# Tuning a minibinder against a Frankia toxin-antitoxin protein

This site asks a binder to handle mixed chemistry. Its strands present methionine, leucine and valine alongside arginine, with charged helical residues and loops completing the surface. Covering nonpolar side chains is generally favorable, but taking water away from the charges beside them has a cost unless they find new partners.

The target is the cytotoxic translational repressor of a toxin-antitoxin stability system from Frankia.

Target sequence: MSDKHEVTLSASAERDLAKLAELTRGEVRRFLDGKLRDDPRKAGTPIPGEQVGMHEASGRTWRILYRIDANTQTVRVMVVAPRGSRTRIVPTIGTSSPATGWRRI

Starting minibinder, 76 residues: SNGLSPEEDRAVEAVVAEIRPMILRRIAEQGEVSKADLVQEALKIISKKNLSKRLKEVAFERAIEMIDRMIEESKQ

Co-folded model of the target and the binder:
């Protein structure tokens, strides 16, 4: 039988998820409810280095960072991000000056 | 704050404070940032610290909240 884990999201990851495009958010939710819950060690790969159980998983349009806690059989999703096409935020044409804060495109 | 002694809290806050200037440099140099990249850099800094696993976890969550605030402030 699979070693199922309870999946929780940090407050930051909940905000990340809410900001995703609808189709990407749906893909992420399916991953969280399926592969990540069913077998979190196979769902992604450990991040190299001396980490406290941190792992990374990705799909075509998304990437997540998550931590596994074997003692409680839980996974805590820490970051959810769009993959590739929006790794940088650049100003749009006609945006206001820096006097109103940082700019995005 | 999360049941940490004053000494533990100071150690965590010192690490989080070390991360802040790294973020500011990235924003100033690039004008645009990826949250995922900033969080992974924070993780690298935290992982090298002489802190217990518990304290590293607290530091990481605080660092992510700080990164979120800084990104939101940069949009204004």
């Amino acid at each position: 039988m699979s070693d199922k884990h309870e999946v929780t999201l940090s407050a930051s990851a909940e905000r990340d998820l809410a900001k995703l495009a609808e189709l990407t958010r749906g893909e992420v939710r399916r991953f969280l409810d399926g592969k990540l819950r069913d077998d979190p060690r196979k769902a992604g790969t450990p991040i190299p280095g001396e980490q406290v159980g941190m792992h990374e998983a990705s799909g075509r349009t998304w990437r997540i960072l998550y931590r596994i806690d074997a003692n409680t059989q839980t996974v805590r999703v820490m970051v959810v991000a769009p993959r590739g096409s929006r790794t940088r935020i650049v100003p749009t044409i006609g945006t206001s000056s820096p006097a109103t804060g940082w700019r995005r495109i | 704050s999360n049941g940490l002694s004053p000494e533990e809290d100071r150690a965590v806050e010192a690490v989080v404070a070390e991360i802040r200037p790294m973020i500011l440099r990235r924003i100033a140099e690039q004008g645009e940032v990826s949250k995922a990249d900033l969080v992974q850099e924070a993780l690298k800094i935290i992982s090298k610290k002489n802190l217990s696993k518990r304290l590293k976890e607290v530091a990481f969550e605080r660092a992510i909240e700080m990164i979120d605030r800084m990104i939101e402030e940069s949009k204004q």

The structures are predicted, and every binding outcome is computed from them rather than measured. Each trial makes one mutation in the current lead, the best binder so far, and is judged against it.

## Trial 1: isoleucine in place of Glu65

With isoleucine in place of Glu65, the modelled interaction gets weaker. The glutamate, on binder helix 3, forms a salt bridge with target Arg15, whereas isoleucine finds no consistent partner. Losing that charge pair is the likely cost, although the pose also shifts and binder Ala36 meets target Arg63. Glu65 stays.

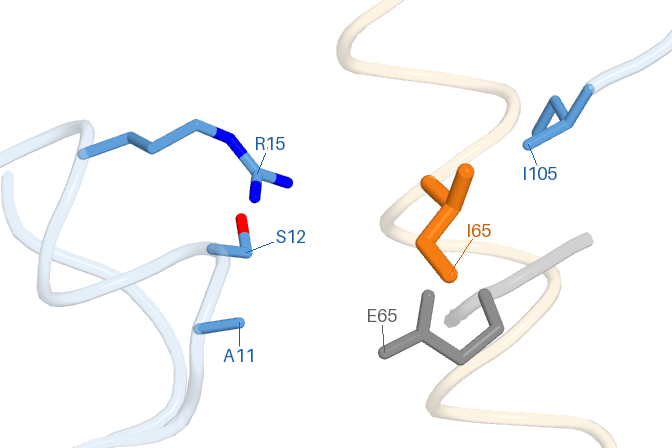
Isoleucine (orange) in place of Glu65 (gray), with target Ala11, Ser12, Arg15 and Ile105 in blue. Throughout, dashed lines are the polar contacts of just the one model drawn; the text follows the consensus of the predictions, so the two can differ.

## Trial 2: glycine in place of Ser47

Glycine in place of Ser47 leaves predicted binding about the same. This helix 2 serine only grazes target Glu50 and Gln51, and glycine similarly skims Gly49 and Glu50. There seems to be little to lose, and the current lead stands.

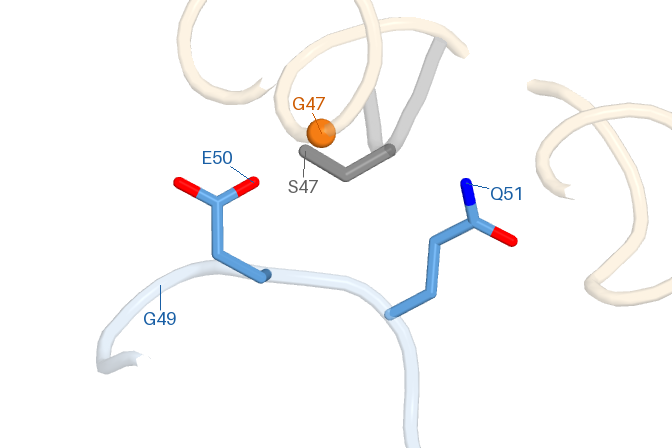
Glycine in place of Ser47, near target Gly49, Glu50 and Gln51.

## Trial 3: tyrosine in place of Leu43

The modelled interaction holds level with tyrosine in place of Leu43. On helix 2, leucine rests against target Gln51 and Met54. Tyrosine reaches Ile47, Gly49, Val52 and Met54 and hydrogen bonds to the Met54 backbone, in a shifted pose. The wider contact brings no net benefit, so leucine remains.

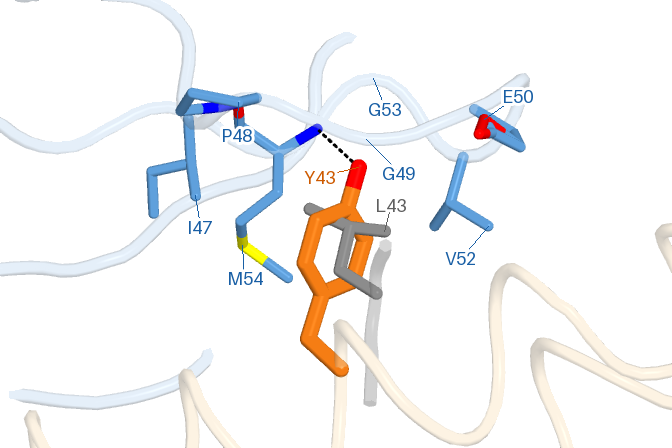
Tyrosine in place of Leu43, with target residues including Ile47, Gly49, Val52 and Met54.

## Trial 4: lysine in place of Gly31

Putting lysine in place of Gly31 makes little difference to computed binding. A faint contact between this binder loop position and target Ile89 becomes a hydrogen bond between their backbones. Such a bond does not use the lysine side chain, and the mutation is left out.

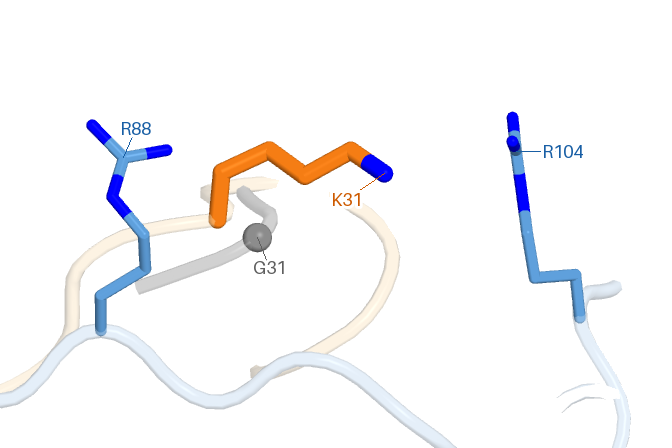
Lysine in place of Gly31, with the old binder laid onto the new pose, near target Arg88 and Arg104.

## Trial 5: tryptophan in place of Glu61

Tryptophan in place of Glu61 makes the modelled interaction much weaker. From helix 3, glutamate pairs with target Arg76 and lies against Met78. Tryptophan keeps the Met78 contact and adds Ser10, but cannot form the salt bridge. Charge pairing appears to matter more than bulk here, and Glu61 is retained.

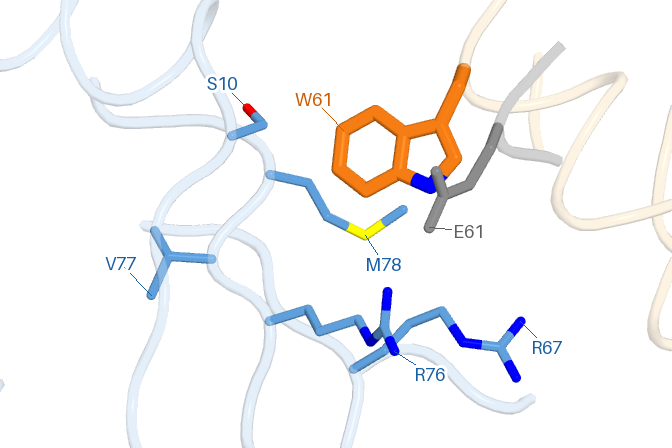
Tryptophan in place of Glu61, with target residues including Ser10, Arg76 and Met78.

## Trial 6: lysine in place of Glu72

Predicted binding hardly moves with lysine in place of Glu72. The helix 3 glutamate has a salt bridge to target Lys19, while its replacement makes no lasting target contact. That bridge may be worth little, as is common where water competes for the charges. The current lead is unchanged.

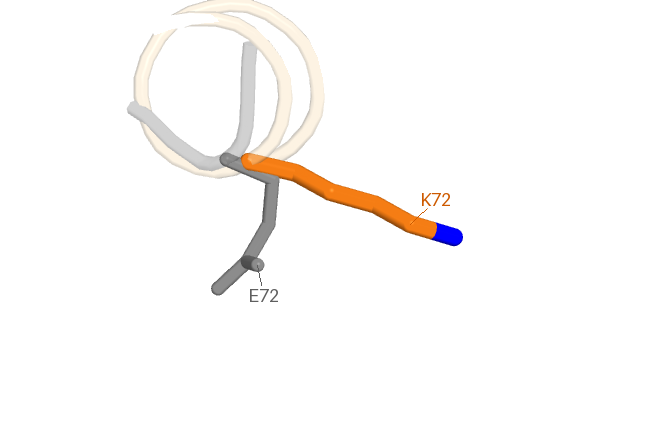
Lysine in place of Glu72, with the old binder laid onto the new pose and no target residue close enough to draw.

## Trial 7: alanine in place of Lys35

The modelled interaction gets far weaker with alanine in place of Lys35. This helix 2 lysine hydrogen bonds to target Ser12 and forms a salt bridge with Asp16, neither of which a methyl group can do. The mutant cannot be placed reliably on the target, suggesting that lysine helps anchor the binder. Lys35 stays.

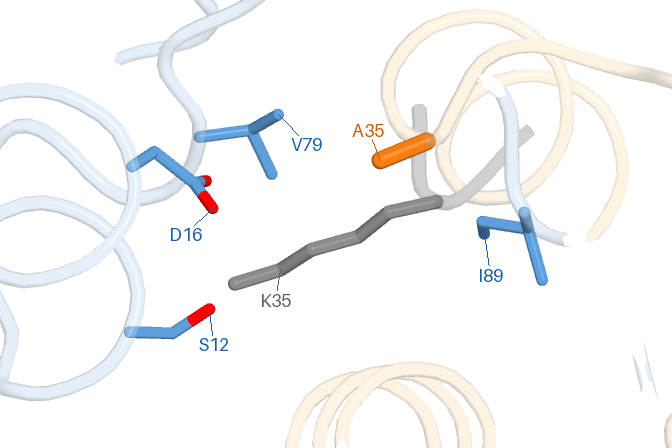
Alanine in place of Lys35, with target Ser12, Asp16, Val79 and Ile89.

## Trial 8: glutamine in place of Ser47

Glutamine in place of Ser47 is roughly neutral for predicted binding. Where serine brushes target Glu50 and Gln51, the longer side chain settles against Val52. Reaching this target loop residue is apparently not enough, and glutamine is not kept.

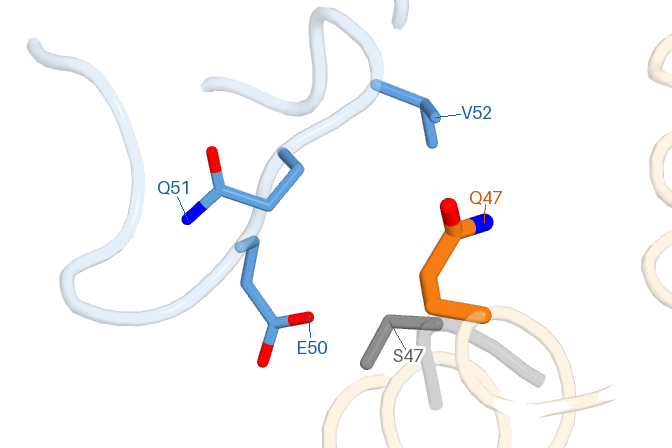
Glutamine in place of Ser47, beside target Glu50, Gln51 and Val52.

## Trial 9: leucine in place of Phe60

With leucine in place of Phe60, the modelled interaction gets much stronger. The phenylalanine on helix 3 makes only glancing contact with target Met78, but leucine nestles against both Met54 and Met78. Its smaller, branched shape probably fits these methionines better than a rigid ring does.

Elsewhere, binder Leu24 and Met70 gain contact with target Trp102, and binder Gly31 forms a backbone hydrogen bond with target Ile89, so the benefit may extend beyond the local fit. This variant becomes the current lead.

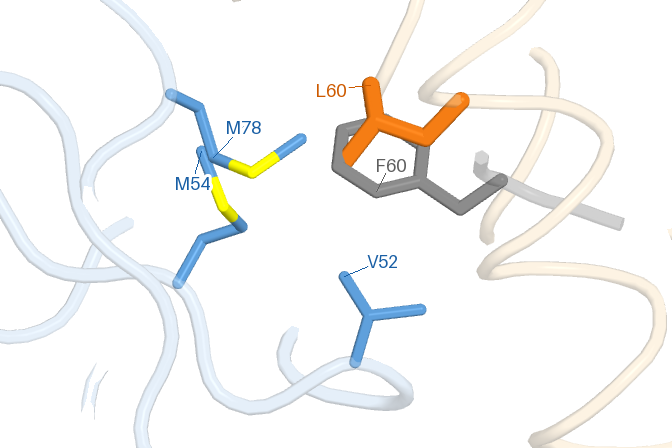
Leucine in place of Phe60, with target Val52, Met54 and Met78.

## Trial 10: threonine in place of Ser47

Threonine in place of Ser47 gives about the same computed binding as the current lead. A light touch on target Gln51 gives way to firmer contact with Glu50. Binder Lys56 also gains a hydrogen bond to target Gln51, and binder Glu61 leans against target Arg76. These additions bring no clear gain, so serine stays.

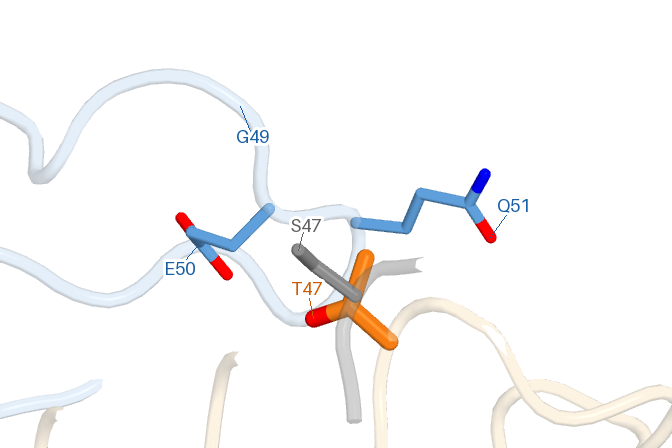
Threonine in place of Ser47, near target Gly49, Glu50 and Gln51.

## Trial 11: tyrosine in place of Gln76

The modelled interaction is essentially unchanged by tyrosine in place of Gln76. At the binder's C terminus, glutamine grazes target Ile105 and tyrosine grazes Arg103, so neither seems to contribute much. Added contacts from binder Lys35 to target Asp16 and binder Lys56 to target Gln51 do not tip the balance. Gln76 remains.

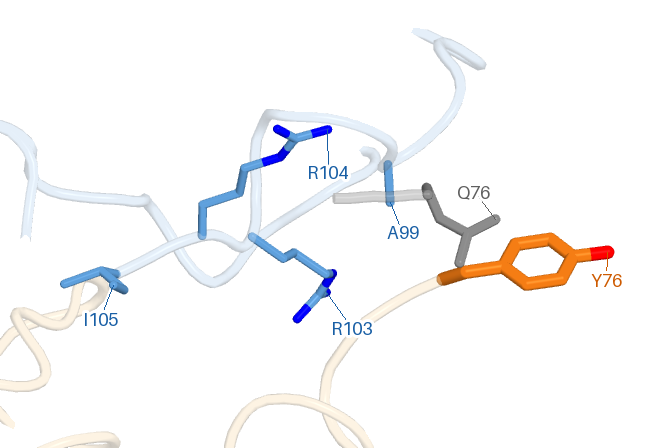
Tyrosine in place of Gln76, with target Ala99, Arg103, Arg104 and Ile105.

## Trial 12: phenylalanine in place of Glu57

Phenylalanine in place of Glu57 leaves predicted strength level. This helix 3 glutamate forms a salt bridge with target Arg67 but also sits near the like charge of Asp69. The ring instead lies against Val52, Met54 and Arg67.

Binder Leu43, Lys53 and Lys56 gain contact with target Val52, while the Trp102 contacts and the backbone bond gained in trial 9 disappear. Gains and losses plausibly cancel, and the mutation is not carried forward.

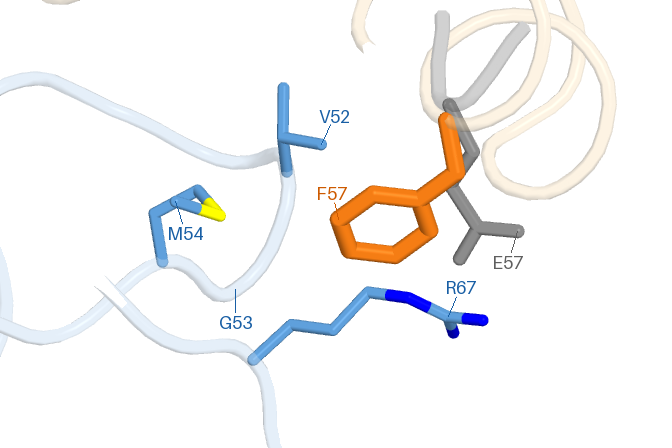
Phenylalanine in place of Glu57, with target Val52, Gly53, Met54 and Arg67.

## Trial 13: isoleucine in place of Gln40

Isoleucine in place of Gln40 strengthens the modelled interaction. In the current lead, this helix 2 glutamine contacts target Ile47, whereas isoleucine spans Ile47 and Leu65. Binder Leu43 also picks up target Glu50 and Val52. Better packing seems to outweigh a lost salt bridge between binder Glu32 and target Arg88. Ile40 joins Leu60 in the current lead.

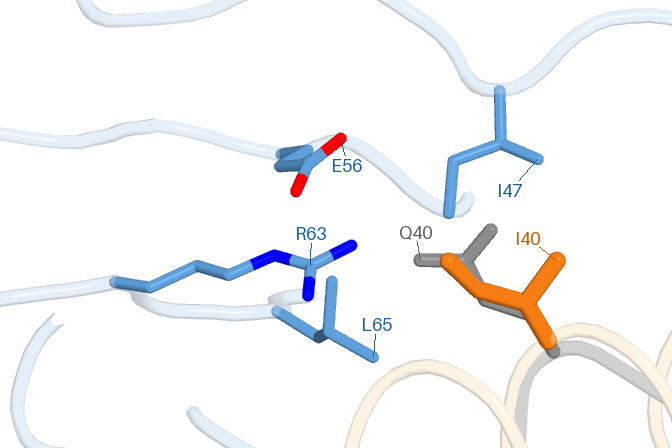
Isoleucine in place of Gln40, among target Ile47, Glu56, Arg63 and Leu65.

## Trial 14: serine in place of Leu43

Computed binding stays about level with serine in place of Leu43. Leucine sits against target Ile47, Glu50, Val52 and Met54, while serine loses Ile47 and only skims the others. Binder Met70 also loses target Trp102. Binder Ser47 may compensate by contacting target Gln51 and hydrogen bonding to its backbone. The current lead keeps leucine.

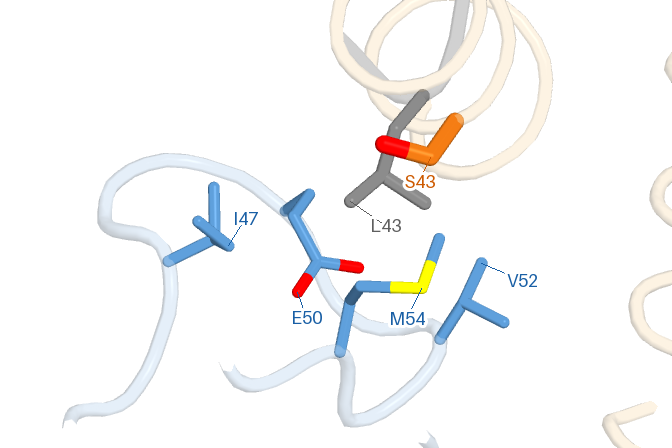
Serine in place of Leu43, with target Ile47, Glu50, Val52 and Met54.

## Trial 15: alanine in place of Ile27

The modelled interaction gets stronger with alanine in place of Ile27. Both side chains contact target Ile89 from helix 1, but with alanine, binder Ile23 reaches it too. Binder Glu32 moves its packing from target Arg86 to Thr87, binder Glu57 gains target Val52 as binder Leu43 loses it, and binder Met70 leaves target Trp102.

The smaller side chain may let the target loop around Ile89 settle more comfortably against the binder. Ala27 is carried forward.

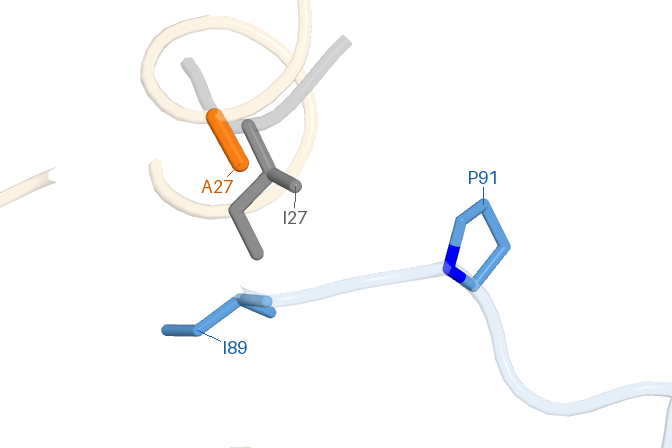
Alanine in place of Ile27, beside target Ile89 and Pro91.

## Trial 16: lysine in place of Ile40

Lysine in place of Ile40 has little effect on predicted binding. It keeps contact with target Leu65, gives up Ile47, and forms a salt bridge with Glu56 while approaching the positive Arg63. The new attraction may be offset by that repulsion and the lost packing. Isoleucine stays.

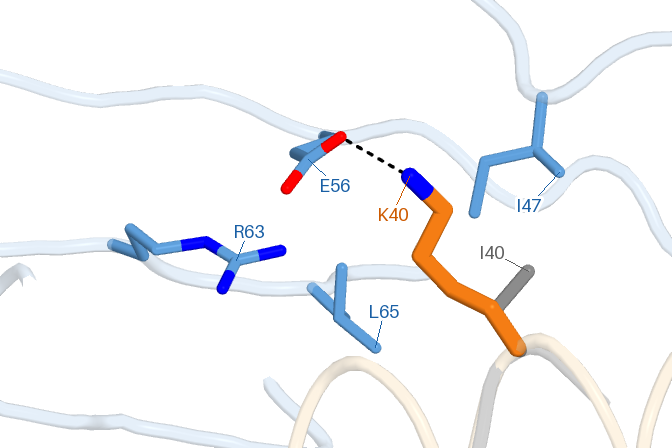
Lysine in place of Ile40, with target Ile47, Glu56, Arg63 and Leu65.

## Trial 17: histidine in place of Ile40

With histidine in place of Ile40, the modelled interaction is about as strong as before, so the current lead stands. Histidine preserves contact with target Ile47 and Leu65 and adds a hydrogen bond to Glu56. Meanwhile, binder Glu32 trades its backbone hydrogen bond to target Arg86 for packing.

Isoleucine, lysine and histidine all reach target Leu65, which may explain their similar results. Glutamine touches it in the starting design, but no longer rests against it by trial 13.

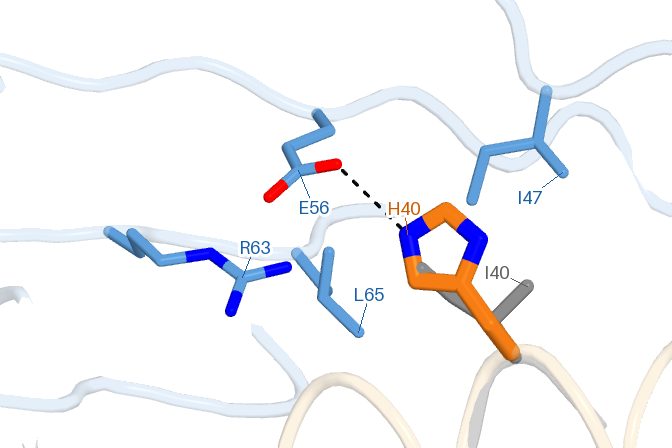
Histidine in place of Ile40, among target Ile47, Glu56, Arg63 and Leu65.

## Trial 18: serine in place of Lys56

Serine in place of Lys56 leaves computed binding much the same. The helix 3 lysine hydrogen bonds to target Gln51 and lies along Val52, while serine merely brushes Val52. Binder Lys53 and Glu57 lose that valine as binder Leu43 gains it, and the bridge from binder Glu72 to target Lys19 breaks. The contacts do not explain why this costs so little. Lys56 is retained.

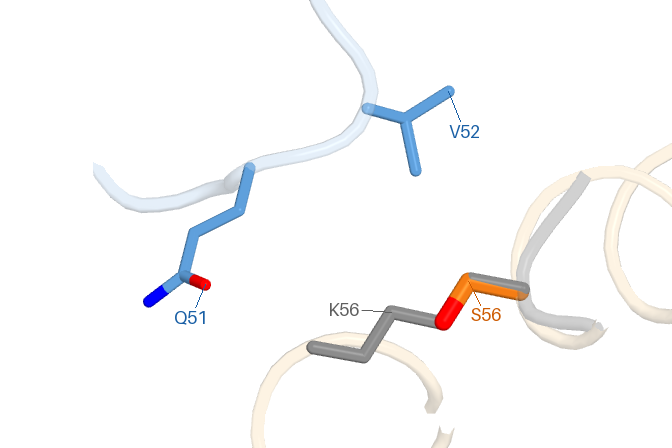
Serine in place of Lys56, near target Gln51 and Val52.

## Trial 19: leucine in place of Ala36

Predicted strength holds steady with leucine in place of Ala36. On helix 2, alanine meets target Arg63 and Leu65, and leucine extends this to Ile64 and Val79. Binder Glu32 and Leu43 gain packing too, but binder Ser34 loses its hydrogen bond to target Arg63, possibly cancelling the benefit. Alanine stays.

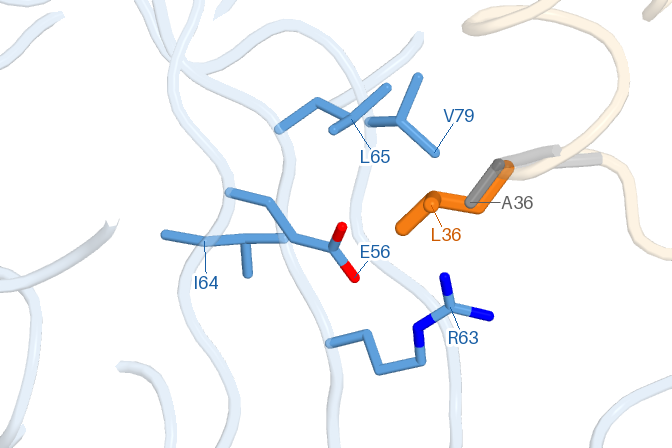
Leucine in place of Ala36, with target Glu56, Arg63, Ile64, Leu65 and Val79.

## The resulting design

The best design overall comes from trial 15 and carries leucine in place of Phe60, isoleucine in place of Gln40 and alanine in place of Ile27. Its modelled interaction is far stronger than the starting design's, and its interface is predicted with confidence.

Final sequence: SNGLSPEEDRAVEAVVAEIRPMILRRAAEQGEVSKADLVIEALKIISKKNLSKRLKEVALERAIEMIDRMIEESKQ

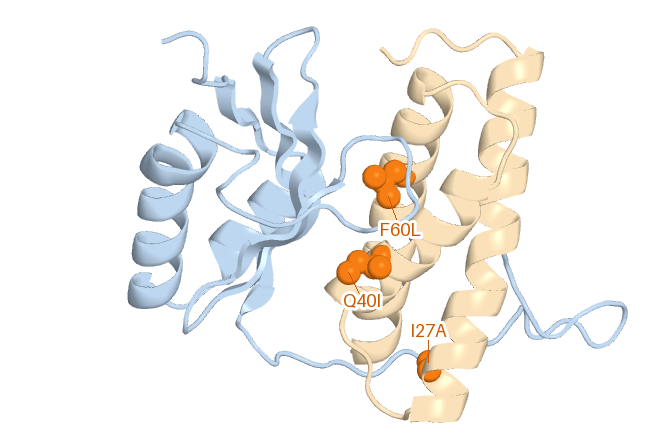
The whole final complex, with the target pale blue, the binder pale orange and the side chains that differ from the start as orange spheres.

## What this target wants from a binder

The predictions favor well-fitted packing across the target's strands. Binder Leu60 suits target Met54 and Met78 much better than phenylalanine does. Binder position 40 favors a side chain that reaches target Leu65, with isoleucine, lysine and histidine performing alike. At binder position 27, facing target Ile89, the small alanine is preferred to isoleucine.

Around that packing, the predictions favor keeping specific charges: binder Lys35 for target Ser12 and Asp16, binder Glu61 for target Arg76, and binder Glu65 for target Arg15. Avoid the nonpolar replacements tried there, especially at 35 and 61, where modelled binding suffers most. The salt bridges from binder Glu57 and Glu72 appear more dispensable.

Binder positions 31, 36, 43, 47, 56 and 76 tolerate the mutations tried without a predicted gain, so an extra contact there is not by itself a reason to choose a larger side chain.